The starting design was an 85-residue helical minibinder, set against helices and adjoining loops of ER membrane protein complex subunit 2 (EMC2). The target chain was a BOP clade sequence that may represent one domain of the protein. EMC2 belongs to a complex that helps insert proteins into the ER membrane. Structures and outcomes alike were computed predictions, and none had been checked by experiment.

Target sequence: MAAAATATAAAADDEARLLRLEEQAEHGGGGAWEYLCLVRKLRARRPDPVLRIGLELLNNSSARSRLASEQWTLYEQVAVAAMDCQRLDVAKDCIGVLSKKFPGSARVGKFFWISA

Starting design: SNKPSRKTLRRLVKIIREVIKDNPDDSKKEKVAKALKRARKFLDKQDLSPAAKALAMAKFEILAVLVVRGYTDLTDDELVARLAS

In silico complex, binder last:
């Protein structure tokens, strides 16, 4: 009973924290990466704020560089959110960056980056 | 038709999974290239407008790159939903 009540309280705490971080990050209060990590942990479907917050983080080169290897996870998360928001242009840019990190052949230019 | 059927979208996801499974020695770029080639051949046979085929291929390429890199944990149902979006 105590363990079940603790797990329920922890789940509710995570959801409340997600909403607080989202509002904070959207208003320039920091916590963008923590928010994005929590979205993934909870498997929350919030594509609009993820796209906005994620792009702001990607566009800040010093913040992005401090993520080190985690920046690739950020590109993936933004690409998926961009698809959900019908921003295929953004999603294509993200996978362009990710594709440059593939081992092997550099011949990427003939894959059909379809412009409508 | 302007939109691919759910069966068509599930086949596209299966193509990505099969390319990964069947070609363990291929580079990630080779896997993506094979997936794109198979998806284009498959979509050419479908009764879809050229615009619908082009859109499906654009979304497919995005997902193929993400899945081949292994950075996304999206299920097949979630991948189908993204192709349908």
């Amino acid at each position: 009973m105590a363990a079940a009540a603790t797990a329920t309280a922890a789940a509710a705490d995570d959801e409340a924290r997600l909403l607080r971080l989202e509002e904070q990050a959207e208003h320039g209060g920091g916590g963008a990466w923590e928010y994005l990590c929590l979205v993934r942990k909870l498997r929350a479907r919030r594509p609009d704020p993820v796209l906005r917050i994620g792009l702001e983080l990607l566009n800040n080169s010093s913040a992005r560089s401090r993520l080190a290897s985690e920046q690739w996870t950020l590109y993936e998360q933004v690409a998926v959110a961009a698809m959900d928001c019908q921003r295929l242009d953004v999603a294509k840019d993200c996978i362009g960056v990710l594709s440059k990190k593939f081992p092997g052949s550099a011949r990427v230019g003939k894959f059909f980056w379809i412009s409508a | 038709s302007n939109k691919p059927s759910r069966k068509t979208l599930r086949r596209l996801v299966k193509i990505i999974r099969e390319v990964i499974k069947d070609n363990p020695d291929d580079s990630k770029k080779e896997k993506v290239a094979k997936a794109l080639k198979r998806a284009r051949k498959f979509l050419d046979k479908q009764d879809l407008s050229p615009a619908a085929k082009a859109l499906a291929m654009a979304k497919f390429e995005i997902l193929a790159v993400l899945v081949v890199r292994g950075y996304t944990d999206l299920t097949d149902d979630e991948l189908v939903a993204r192709l349908a979006s």

Helix 3 of the binder lay along the middle of the site. Its Ile62 and Leu63 packed on target Met83, with Ile62 also covering Ala91, Lys92 and Ile95. Lys59 covered Met83 and Leu88, and Leu66 met Glu76. Nearby, binder Lys28, Val32, Val65 and Arg69 gathered around target Phe102. At the other edge, binder Asp73 and Glu78 formed salt bridges with target Arg43, and binder Arg82 paired with target Asp84 despite having target Arg45 close by. Each mutant below was compared with the template, meaning the best design up to that point.

### Mutant 1

This mutant carried p.Lys29His/Ala33Val/Tyr71Asp. In helix 2, Lys29 had only grazed target Phe102 and Ala33 had touched nothing steadily. Tyr71, in the loop after helix 3, had packed on target Glu76.

The mutant was predicted to form its complex more readily than the template, and it became the new template. His29 now packed on target Val108, Val33 brushed Phe112, and binder Leu36 gained Phe112. Arg69 also reached Glu76. Added nonpolar contact may have helped, although Asp71 sat near the like-charged Glu76 and the three swaps were not separated.

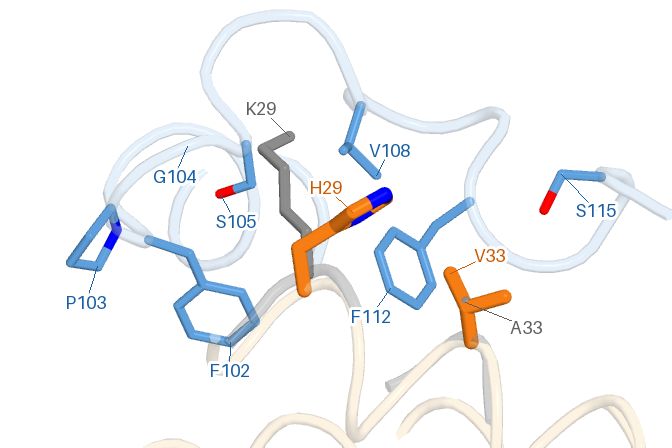
Close-up of p.Lys29His and p.Ala33Val near target Phe102, Val108 and Phe112, with old side chains gray, new ones orange and target residues blue. Here and below, any dashes link polar atoms that lie close in one sampled model; the discussion ignores those that don't recur across predictions.

### Mutant 2

The swaps were p.His29Asp/Ala54Lys/Arg69Phe. His29 had packed on target Val108, and Ala54 had no steady contact. Arg69, late in helix 3, had formed a salt bridge with target Glu76 and covered Leu98 and Phe102.

Predicted binding was likely to be comparable, so the template was kept. Asp29 met target Gly104 and Ser105, Lys54 touched nothing, and Phe69 packed on Ser99 and Phe102. Binder Lys28 and Leu36 lost their contacts, while the backbone of Asp71 gained a hydrogen bond to Glu76. Aromatic contact at Phe102 may have offset the lost salt bridge.

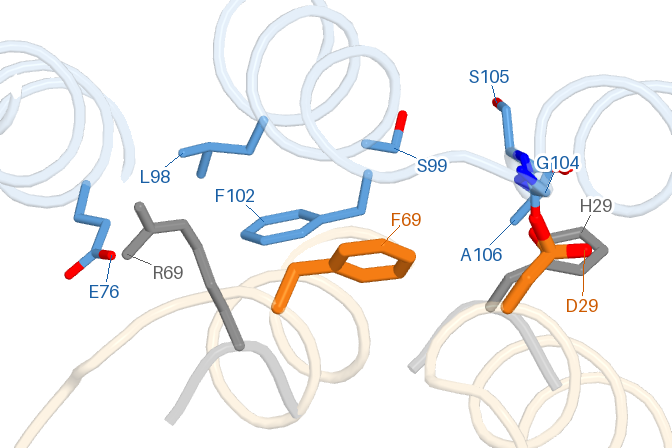
Close-up of p.Arg69Phe and p.His29Asp near target Glu76, Ser99, Phe102 and Ser105.

### Mutant 3

Here p.Leu74Met was joined with p.Arg82Tyr. Leu74, in the loop before helix 4, had lightly touched target Val80. Arg82, in helix 4, had packed on Val80 and held a salt bridge with Asp84.

The mutant's predicted grip on the target was far looser than before, and the template stayed. Its placement was too uncertain to read new contacts. Tyr82 lacked the positive charge needed to pair with Asp84, a likely handicap, but the effect of Met74 was not isolated.

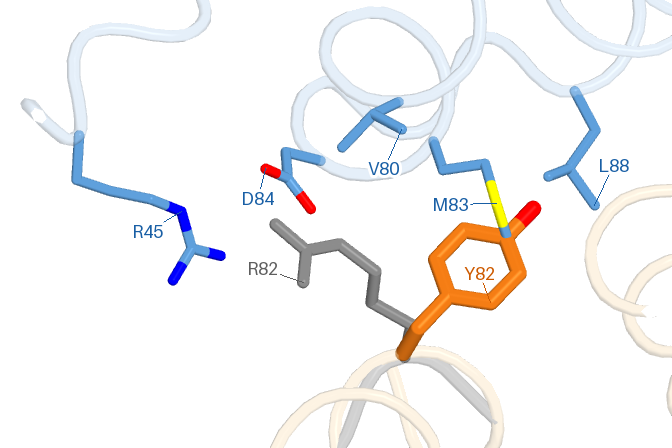
Close-up of p.Arg82Tyr, laid onto the earlier design's pose, near target Arg45, Met83 and Asp84.

### Mutant 4

The pair was p.Leu36Ile/Leu66Val. Leu36, in helix 2, had packed on target Phe112. Leu66, in helix 3, had covered target Glu76, Ala79 and Ile95.

The mutant was expected to grip the target more loosely than the template, which was retained. Ile36 lost its steady contact, and Val66 only skimmed Glu76, Val80 and Ile95. A new hydrogen bond ran from the backbone of binder Thr72 to Glu76. The smaller Val66 probably filled less of the nonpolar surface, though Ile36 may have shared in the loss.

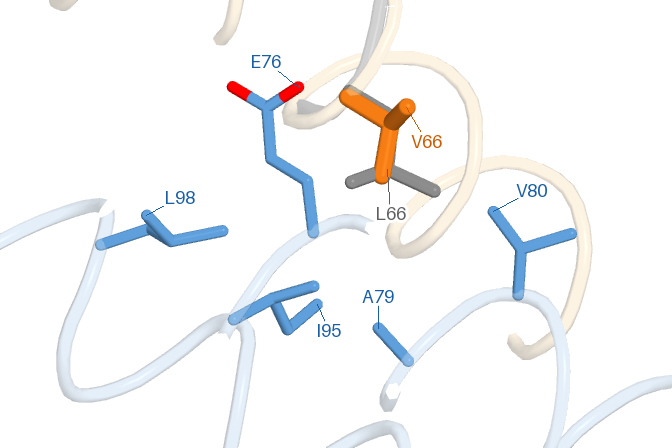
Close-up of p.Leu66Val near target Glu76, Ala79, Val80 and Ile95.

### Mutant 5

This mutant combined p.Leu63Met with p.Arg69Glu. Leu63 had packed on target Met83. Arg69 had paired with target Glu76 and lain against Leu98 and Phe102.

In the predictions it underperformed the template by a wide margin and was not carried forward. No reliable pose emerged from which to read contacts. Glu69 would have put a negative charge where Arg69 had met Glu76, so repulsion was a plausible cause; the part played by Met63 stayed open.

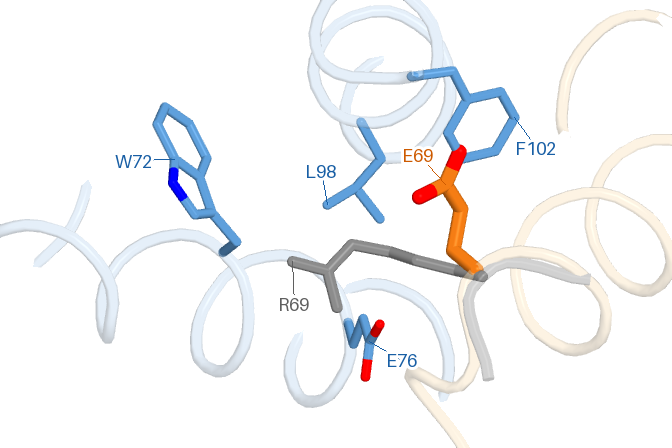
Close-up of p.Arg69Glu, laid onto the earlier design's pose, near target Glu76, Leu98 and Phe102.

### Mutant 6

Three swaps came together: p.Lys28Asn/Val32Ile/Arg69Leu. Lys28, near the start of helix 2, had packed on target Phe102, and Val32 on Phe112. Arg69 had touched Leu98 and Phe102 and paired with Glu76.

Relative to the template, the swaps seemed to disfavor predicted complex formation, and the template remained. Asn28 had no steady contact, Ile32 moved to Val108, and Leu69 kept only Phe102. Binder Ile62 gained Leu88, but Leu36 lost Phe112. Short, polar Asn28 was perhaps a poor partner for Phe102, though the swaps were not tested apart.

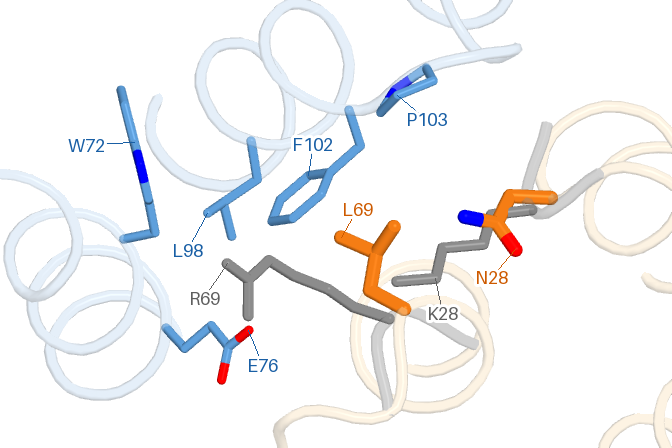
Close-up of p.Arg69Leu and p.Lys28Asn near target Glu76, Leu98 and Phe102.

### Mutant 7

The swaps p.Glu61Ile and p.Leu66Phe both fell in helix 3. Glu61 had packed on target Phe112 and Trp113, and Leu66 on Glu76, Ala79 and Ile95.

The mutant was predicted to form its complex much less readily, leaving the template unchanged. Its pose was not dependable enough to give contacts. Phe66 may have been too bulky for the space Leu66 had filled, but Ile61 could equally have contributed.

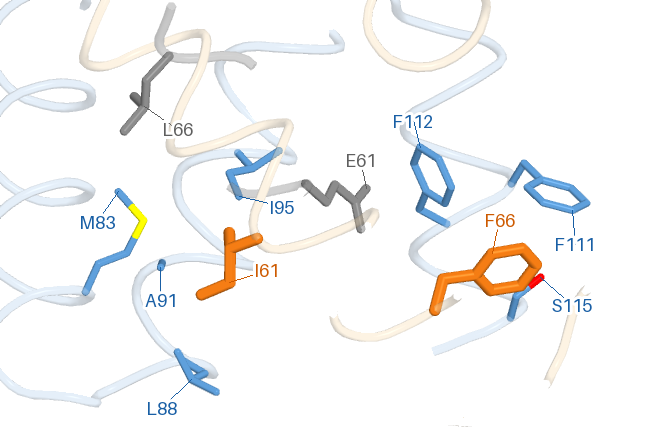
Close-up of p.Glu61Ile and p.Leu66Phe near target Met83, Ile95 and Phe112.

### Mutant 8

This mutant carried p.Lys28Pro/Arg69Met. Lys28 had packed on target Phe102. Arg69 had touched Phe102 and Leu98 and formed a salt bridge with Glu76.

Predicted binding was likely to be better, and the mutant became the template. Pro28 stayed on Phe102, while Met69 gave up the salt bridge and packed on Ser99 and Phe102. Binder His29 gained Gly104, Ile62 gained Leu88, and the backbone of Asp71 formed a hydrogen bond to Glu76. Flexible, nonpolar Met69 probably suited Phe102, but Pro28 arrived with it and may deserve part of the credit.

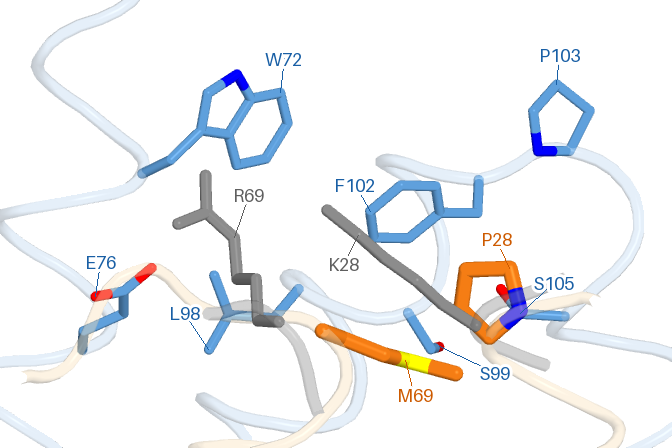
Close-up of p.Arg69Met and p.Lys28Pro near target Glu76, Ser99 and Phe102.

### Mutant 9

Two tryptophans were introduced, p.Lys37Trp/Met69Trp. Lys37, in helix 2, had packed on target Phe111, and Met69 on Ser99 and Phe102.

The mutant's predicted grip was far looser than before, so the template was kept. Trp37 made no steady contact. Trp69 still met Ser99 and Phe102, but Pro28 lost Phe102 and His29 lost Gly104. The bulk of Trp69 may have pushed these neighbors aside, with the loss at position 37 a second possible cause.

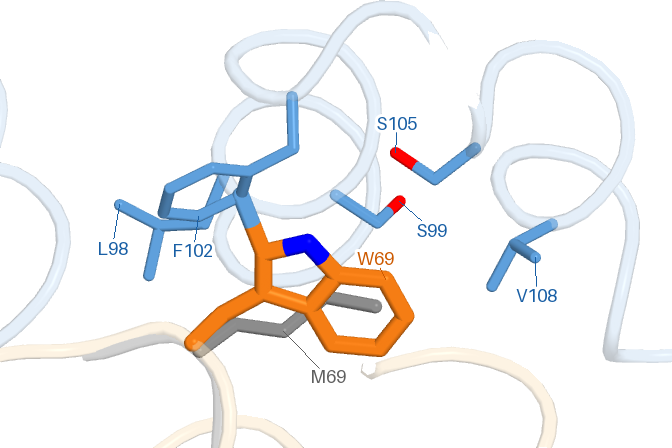
Close-up of p.Met69Trp near target Ser99, Phe102 and Val108.

### Mutant 10

The combination was p.Glu61Met/Asp73Trp/Arg82Tyr. Glu61 had packed on target Phe112 and Trp113. Asp73 had paired with target Arg43, and Arg82 had paired with Asp84 while touching Met83.

The mutant was expected to grip the target far more loosely than the template, which stayed in place. No trustworthy pose was available for new contacts. Neither Trp73 nor Tyr82 could replace the charges in the two salt bridges, a probable weakness, though no swap was isolated.

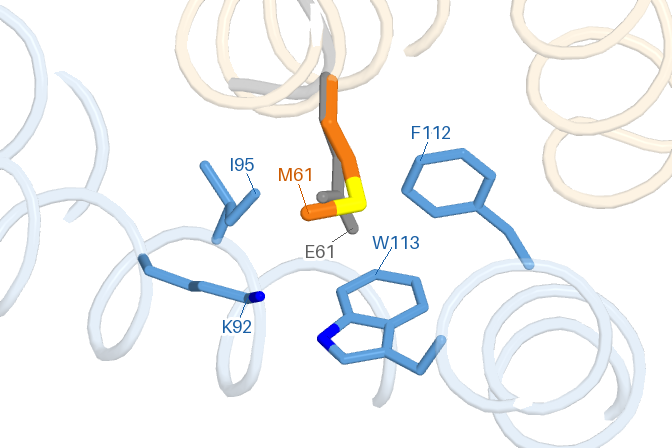
Close-up of p.Glu61Met, laid onto the earlier design's pose, near target Lys92, Ile95, Phe112 and Trp113.

### Mutant 11

Here p.Ala58Glu was paired with p.Asp71Asn. Ala58, in helix 3, had just reached target Leu88. Asp71 had formed a salt bridge with target Lys101 and a backbone hydrogen bond to Glu76, whose like charge was close.

In the predictions the mutant matched the template, which was therefore retained. Glu58 packed on Leu88 and Lys92 and formed a salt bridge with Lys92. Asn71 kept its backbone hydrogen bond but lost the pairing with Lys101. One salt bridge may simply have compensated for the other.

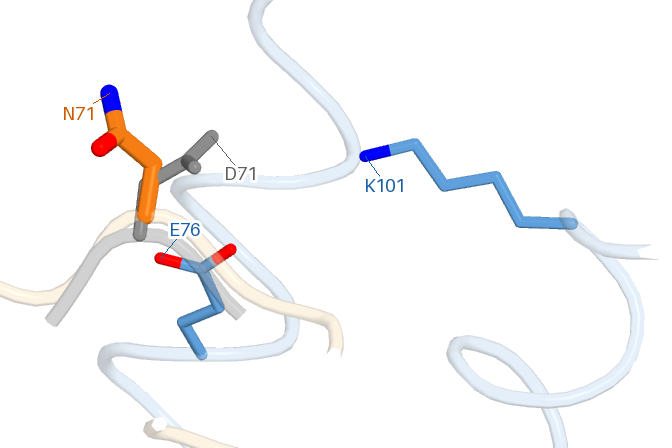
Close-up of p.Asp71Asn near target Glu76 and Lys101.

### Mutant 12

The swaps were p.Lys37Glu/Met69Arg. Lys37 had packed on target Phe111, and Met69 on Ser99 and Phe102.

Together they seemed to disfavor predicted complex formation relative to the template, which was not replaced. Glu37 had no steady contact. Arg69 again paired with Glu76 and packed on Leu98 and Phe102, and Val65 gained Phe102. However, His29 lost Gly104, Ile62 lost Leu88 and Leu66 lost Ala79. The restored salt bridge perhaps could not repay the lost packing, but Glu37 may also have mattered.

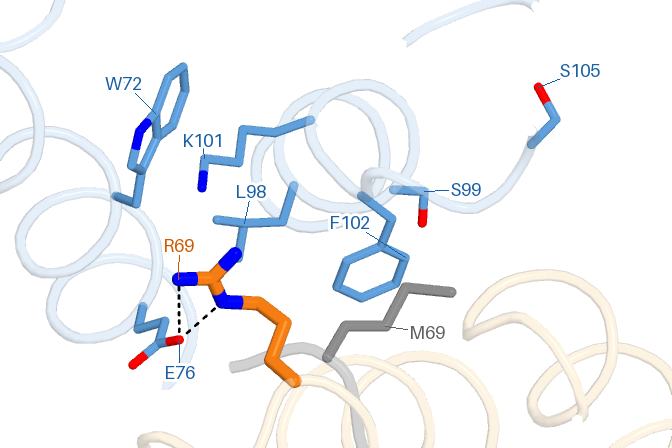
Close-up of p.Met69Arg near target Glu76, Leu98 and Phe102.

### Mutant 13

Two helix 3 swaps were made, p.Leu55Asn/Ile62Met. Leu55 had lightly touched target Leu88. Ile62 had covered Met83, Leu88, Ala91 and Ile95.

The mutant was predicted to form its complex much less readily, and the template was unchanged. The binder adopted a different pose, in which Asn55 lacked steady contact and Met62 packed on Lys92 and Ile95. Polar Asn55 was likely a poorer match for the nonpolar surface, but the shifted pose prevented any assignment to one swap.

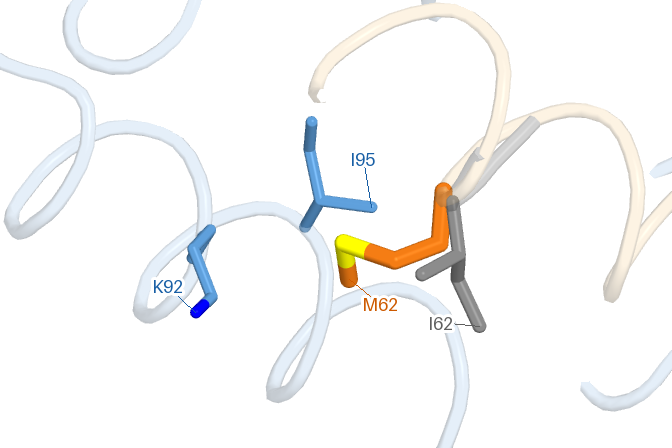
Close-up of p.Ile62Met, with the old binder laid onto the new pose, near target Lys92 and Ile95.

### Mutant 14

This mutant carried p.Lys59Arg/Glu61Arg/Asp71Glu. Lys59 had packed on target Met83 and Leu88, and Glu61 on Phe112 and Trp113. Asp71 had held its salt bridge with Lys101 and its backbone hydrogen bond to Glu76.

Predicted binding was likely to be far poorer, so the template was kept. The model gave no firm pose. Arg61 reversed the charge at its position, which may have hurt, but the contacts did not explain the result.

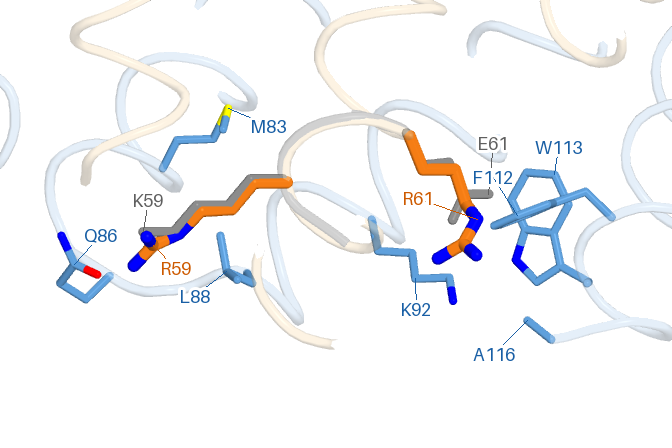
Close-up of p.Glu61Arg and p.Lys59Arg, laid onto the earlier design's pose, near target Met83, Leu88, Phe112 and Trp113.

### Mutant 15

The pair was p.Pro28Val/Glu78Gln. Pro28 had packed on target Phe102, and Glu78, in helix 4, had formed a salt bridge with target Arg43.

The mutant's predicted grip was far looser than before, and the template held its place. New contacts could not be read with confidence. Uncharged Gln78 could not maintain the salt bridge, a likely contributor, while the effect of Val28 remained unknown.

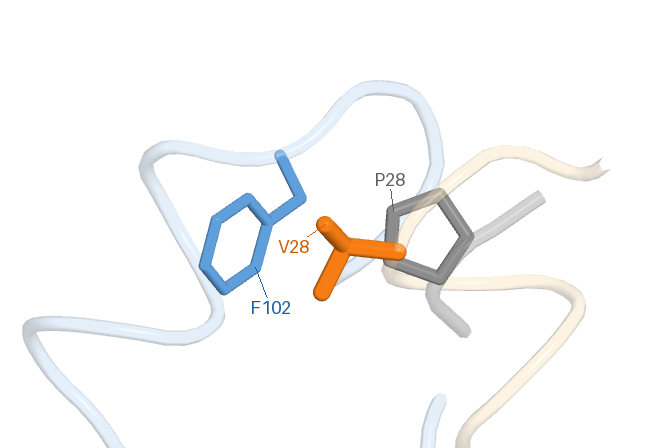
Close-up of p.Pro28Val near target Phe102.

### Mutant 16

Here p.Glu61Trp accompanied p.Glu78Asp. Glu61 had packed on target Phe112 and Trp113, and Glu78 had paired with Arg43.

The mutant was expected to grip the target far more loosely than the template, which was retained. Its pose was again unreliable. Asp78 kept the negative charge on a shorter side chain, which may have reached Arg43 less well, but the much larger Trp61 was an equally possible cause.

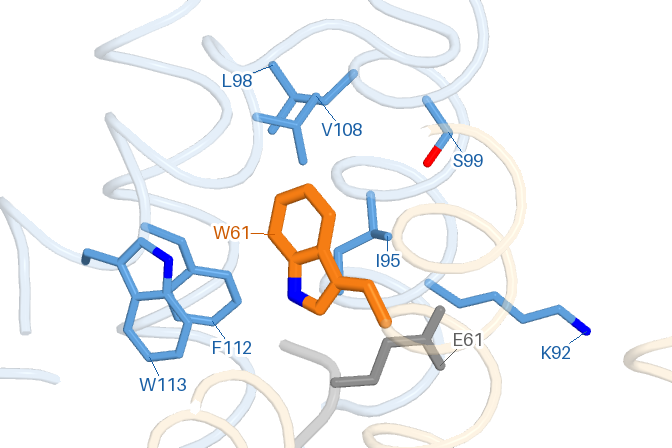
Close-up of p.Glu61Trp near target Ile95, Phe112 and Trp113.

### Mutant 17

Two charges were reversed by p.Glu30Lys/Arg82Glu. Glu30, in helix 2, had no steady contact. Arg82 had packed on target Met83 and paired with Asp84, with Arg45 nearby.

In the predictions the mutant underperformed the template by a wide margin and was set aside. The binder took up a different pose, where neither new residue touched the target steadily. In the earlier pose, Glu82 would have faced like-charged Asp84, so repulsion may have contributed.

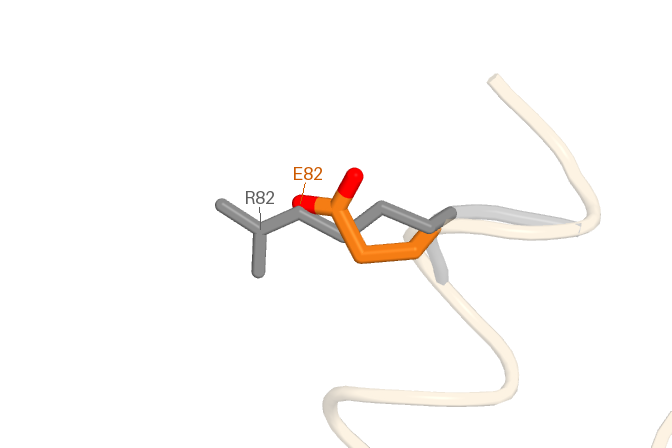
Close-up of p.Arg82Glu, with the old binder laid onto the new pose and no target residue close enough to be drawn.

### Mutant 18

The swaps were p.Leu9Ala/Ala58Val. Leu9, in helix 1, had no steady contact with the target, and Ala58 had barely met Leu88.

Relative to the template, they seemed to favor predicted complex formation, and the mutant became the template. Ala9 still touched nothing, whereas Val58 packed on Leu88 and Lys92. Glu61 gained Ile95, and Asp71 gave up its salt bridge with Lys101. The larger nonpolar Val58 offered a plausible reason, although an indirect effect of Ala9 could not be excluded.

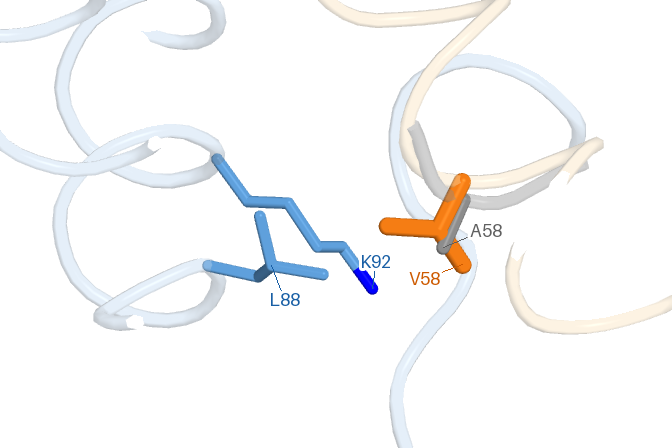
Close-up of p.Ala58Val near target Leu88 and Lys92.

### Mutant 19

This mutant combined p.Leu63Val with p.Asp71Phe. Leu63 had packed on target Met83, and Asp71 had formed a backbone hydrogen bond to Glu76.

It was predicted to form its complex less readily, so the template was not replaced. Val63 kept Met83, and Phe71 packed on Glu76, Leu98 and Phe102. Thr72 and Leu74 gained contacts with Glu76 and Val80, respectively. Pro28 and His29 lost Phe102, and His29 also lost its hydrogen bond to the backbone of Ser99. Bulky Phe71 may have displaced them, with Val63 a possible contributor.

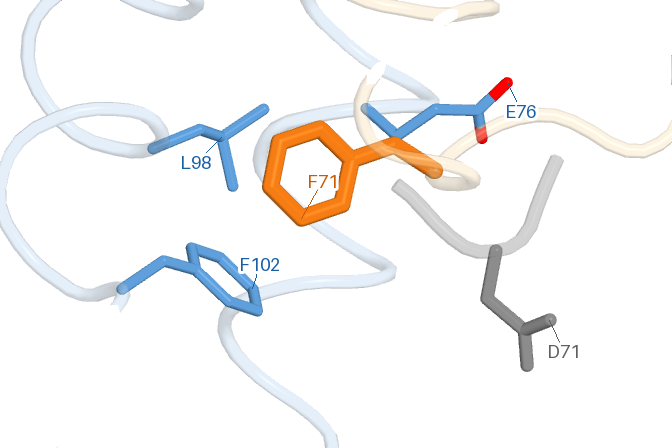
Close-up of p.Asp71Phe near target Glu76, Leu98 and Phe102.

### Final design

Mutant 18 was the best design overall, and it was predicted to bind far better than the starting design.

Final sequence: SNKPSRKTARRLVKIIREVIKDNPDDSPHEKVVKALKRARKFLDKQDLSPAAKALAMVKFEILAVLVVMGDTDLTDDELVARLAS

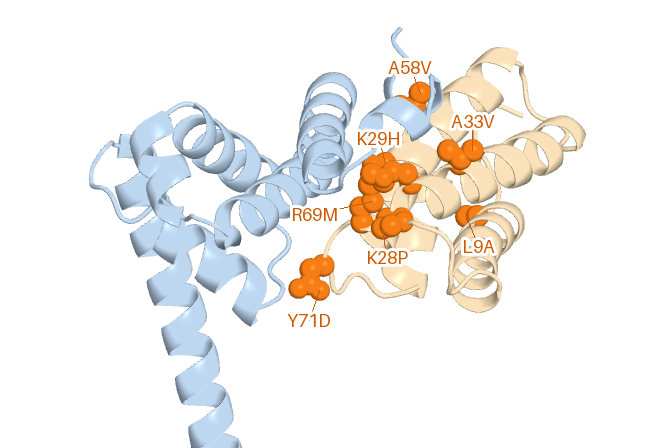
The whole final complex, with the target pale blue, the binder pale orange and the side chains that differ from the start shown as orange spheres.

### What this target wants from a binder

The predictions favored a nonpolar helix 3 at the center of the site. Ile62, Leu63 and Leu66 covered target Met83, Ala79, Ala91 and Ile95. At position 66, both smaller Val and larger Phe came with losses, so leucine's size appeared to fit. Val58 added useful cover over Leu88 and Lys92, though it was tested alongside a second swap.

Around Phe102, the best design used Pro28, His29 and Met69. Position 69 accepted Phe without a predicted gain or loss, while Trp, Glu and Leu appeared in weaker mutants. Arg there worked early but accompanied a loss when it replaced Met.

At the charged edge, the predictions favored keeping acidic Asp73 and Glu78 for target Arg43, and basic Arg82 for Asp84. Every mutant that changed one of these fared far worse, always with other swaps present. Glu61 also appeared best left alone, since Ile, Met, Arg and Trp all coincided with large losses. At position 71, small Asp or Asn looked safer than Glu or Phe.

The main things to avoid were therefore oversized side chains near Phe102, lost or reversed charges opposite Arg43 and Asp84, and polar swaps in the nonpolar center. Because most swaps were tested in combination, these remain leanings of the predictions rather than settled rules.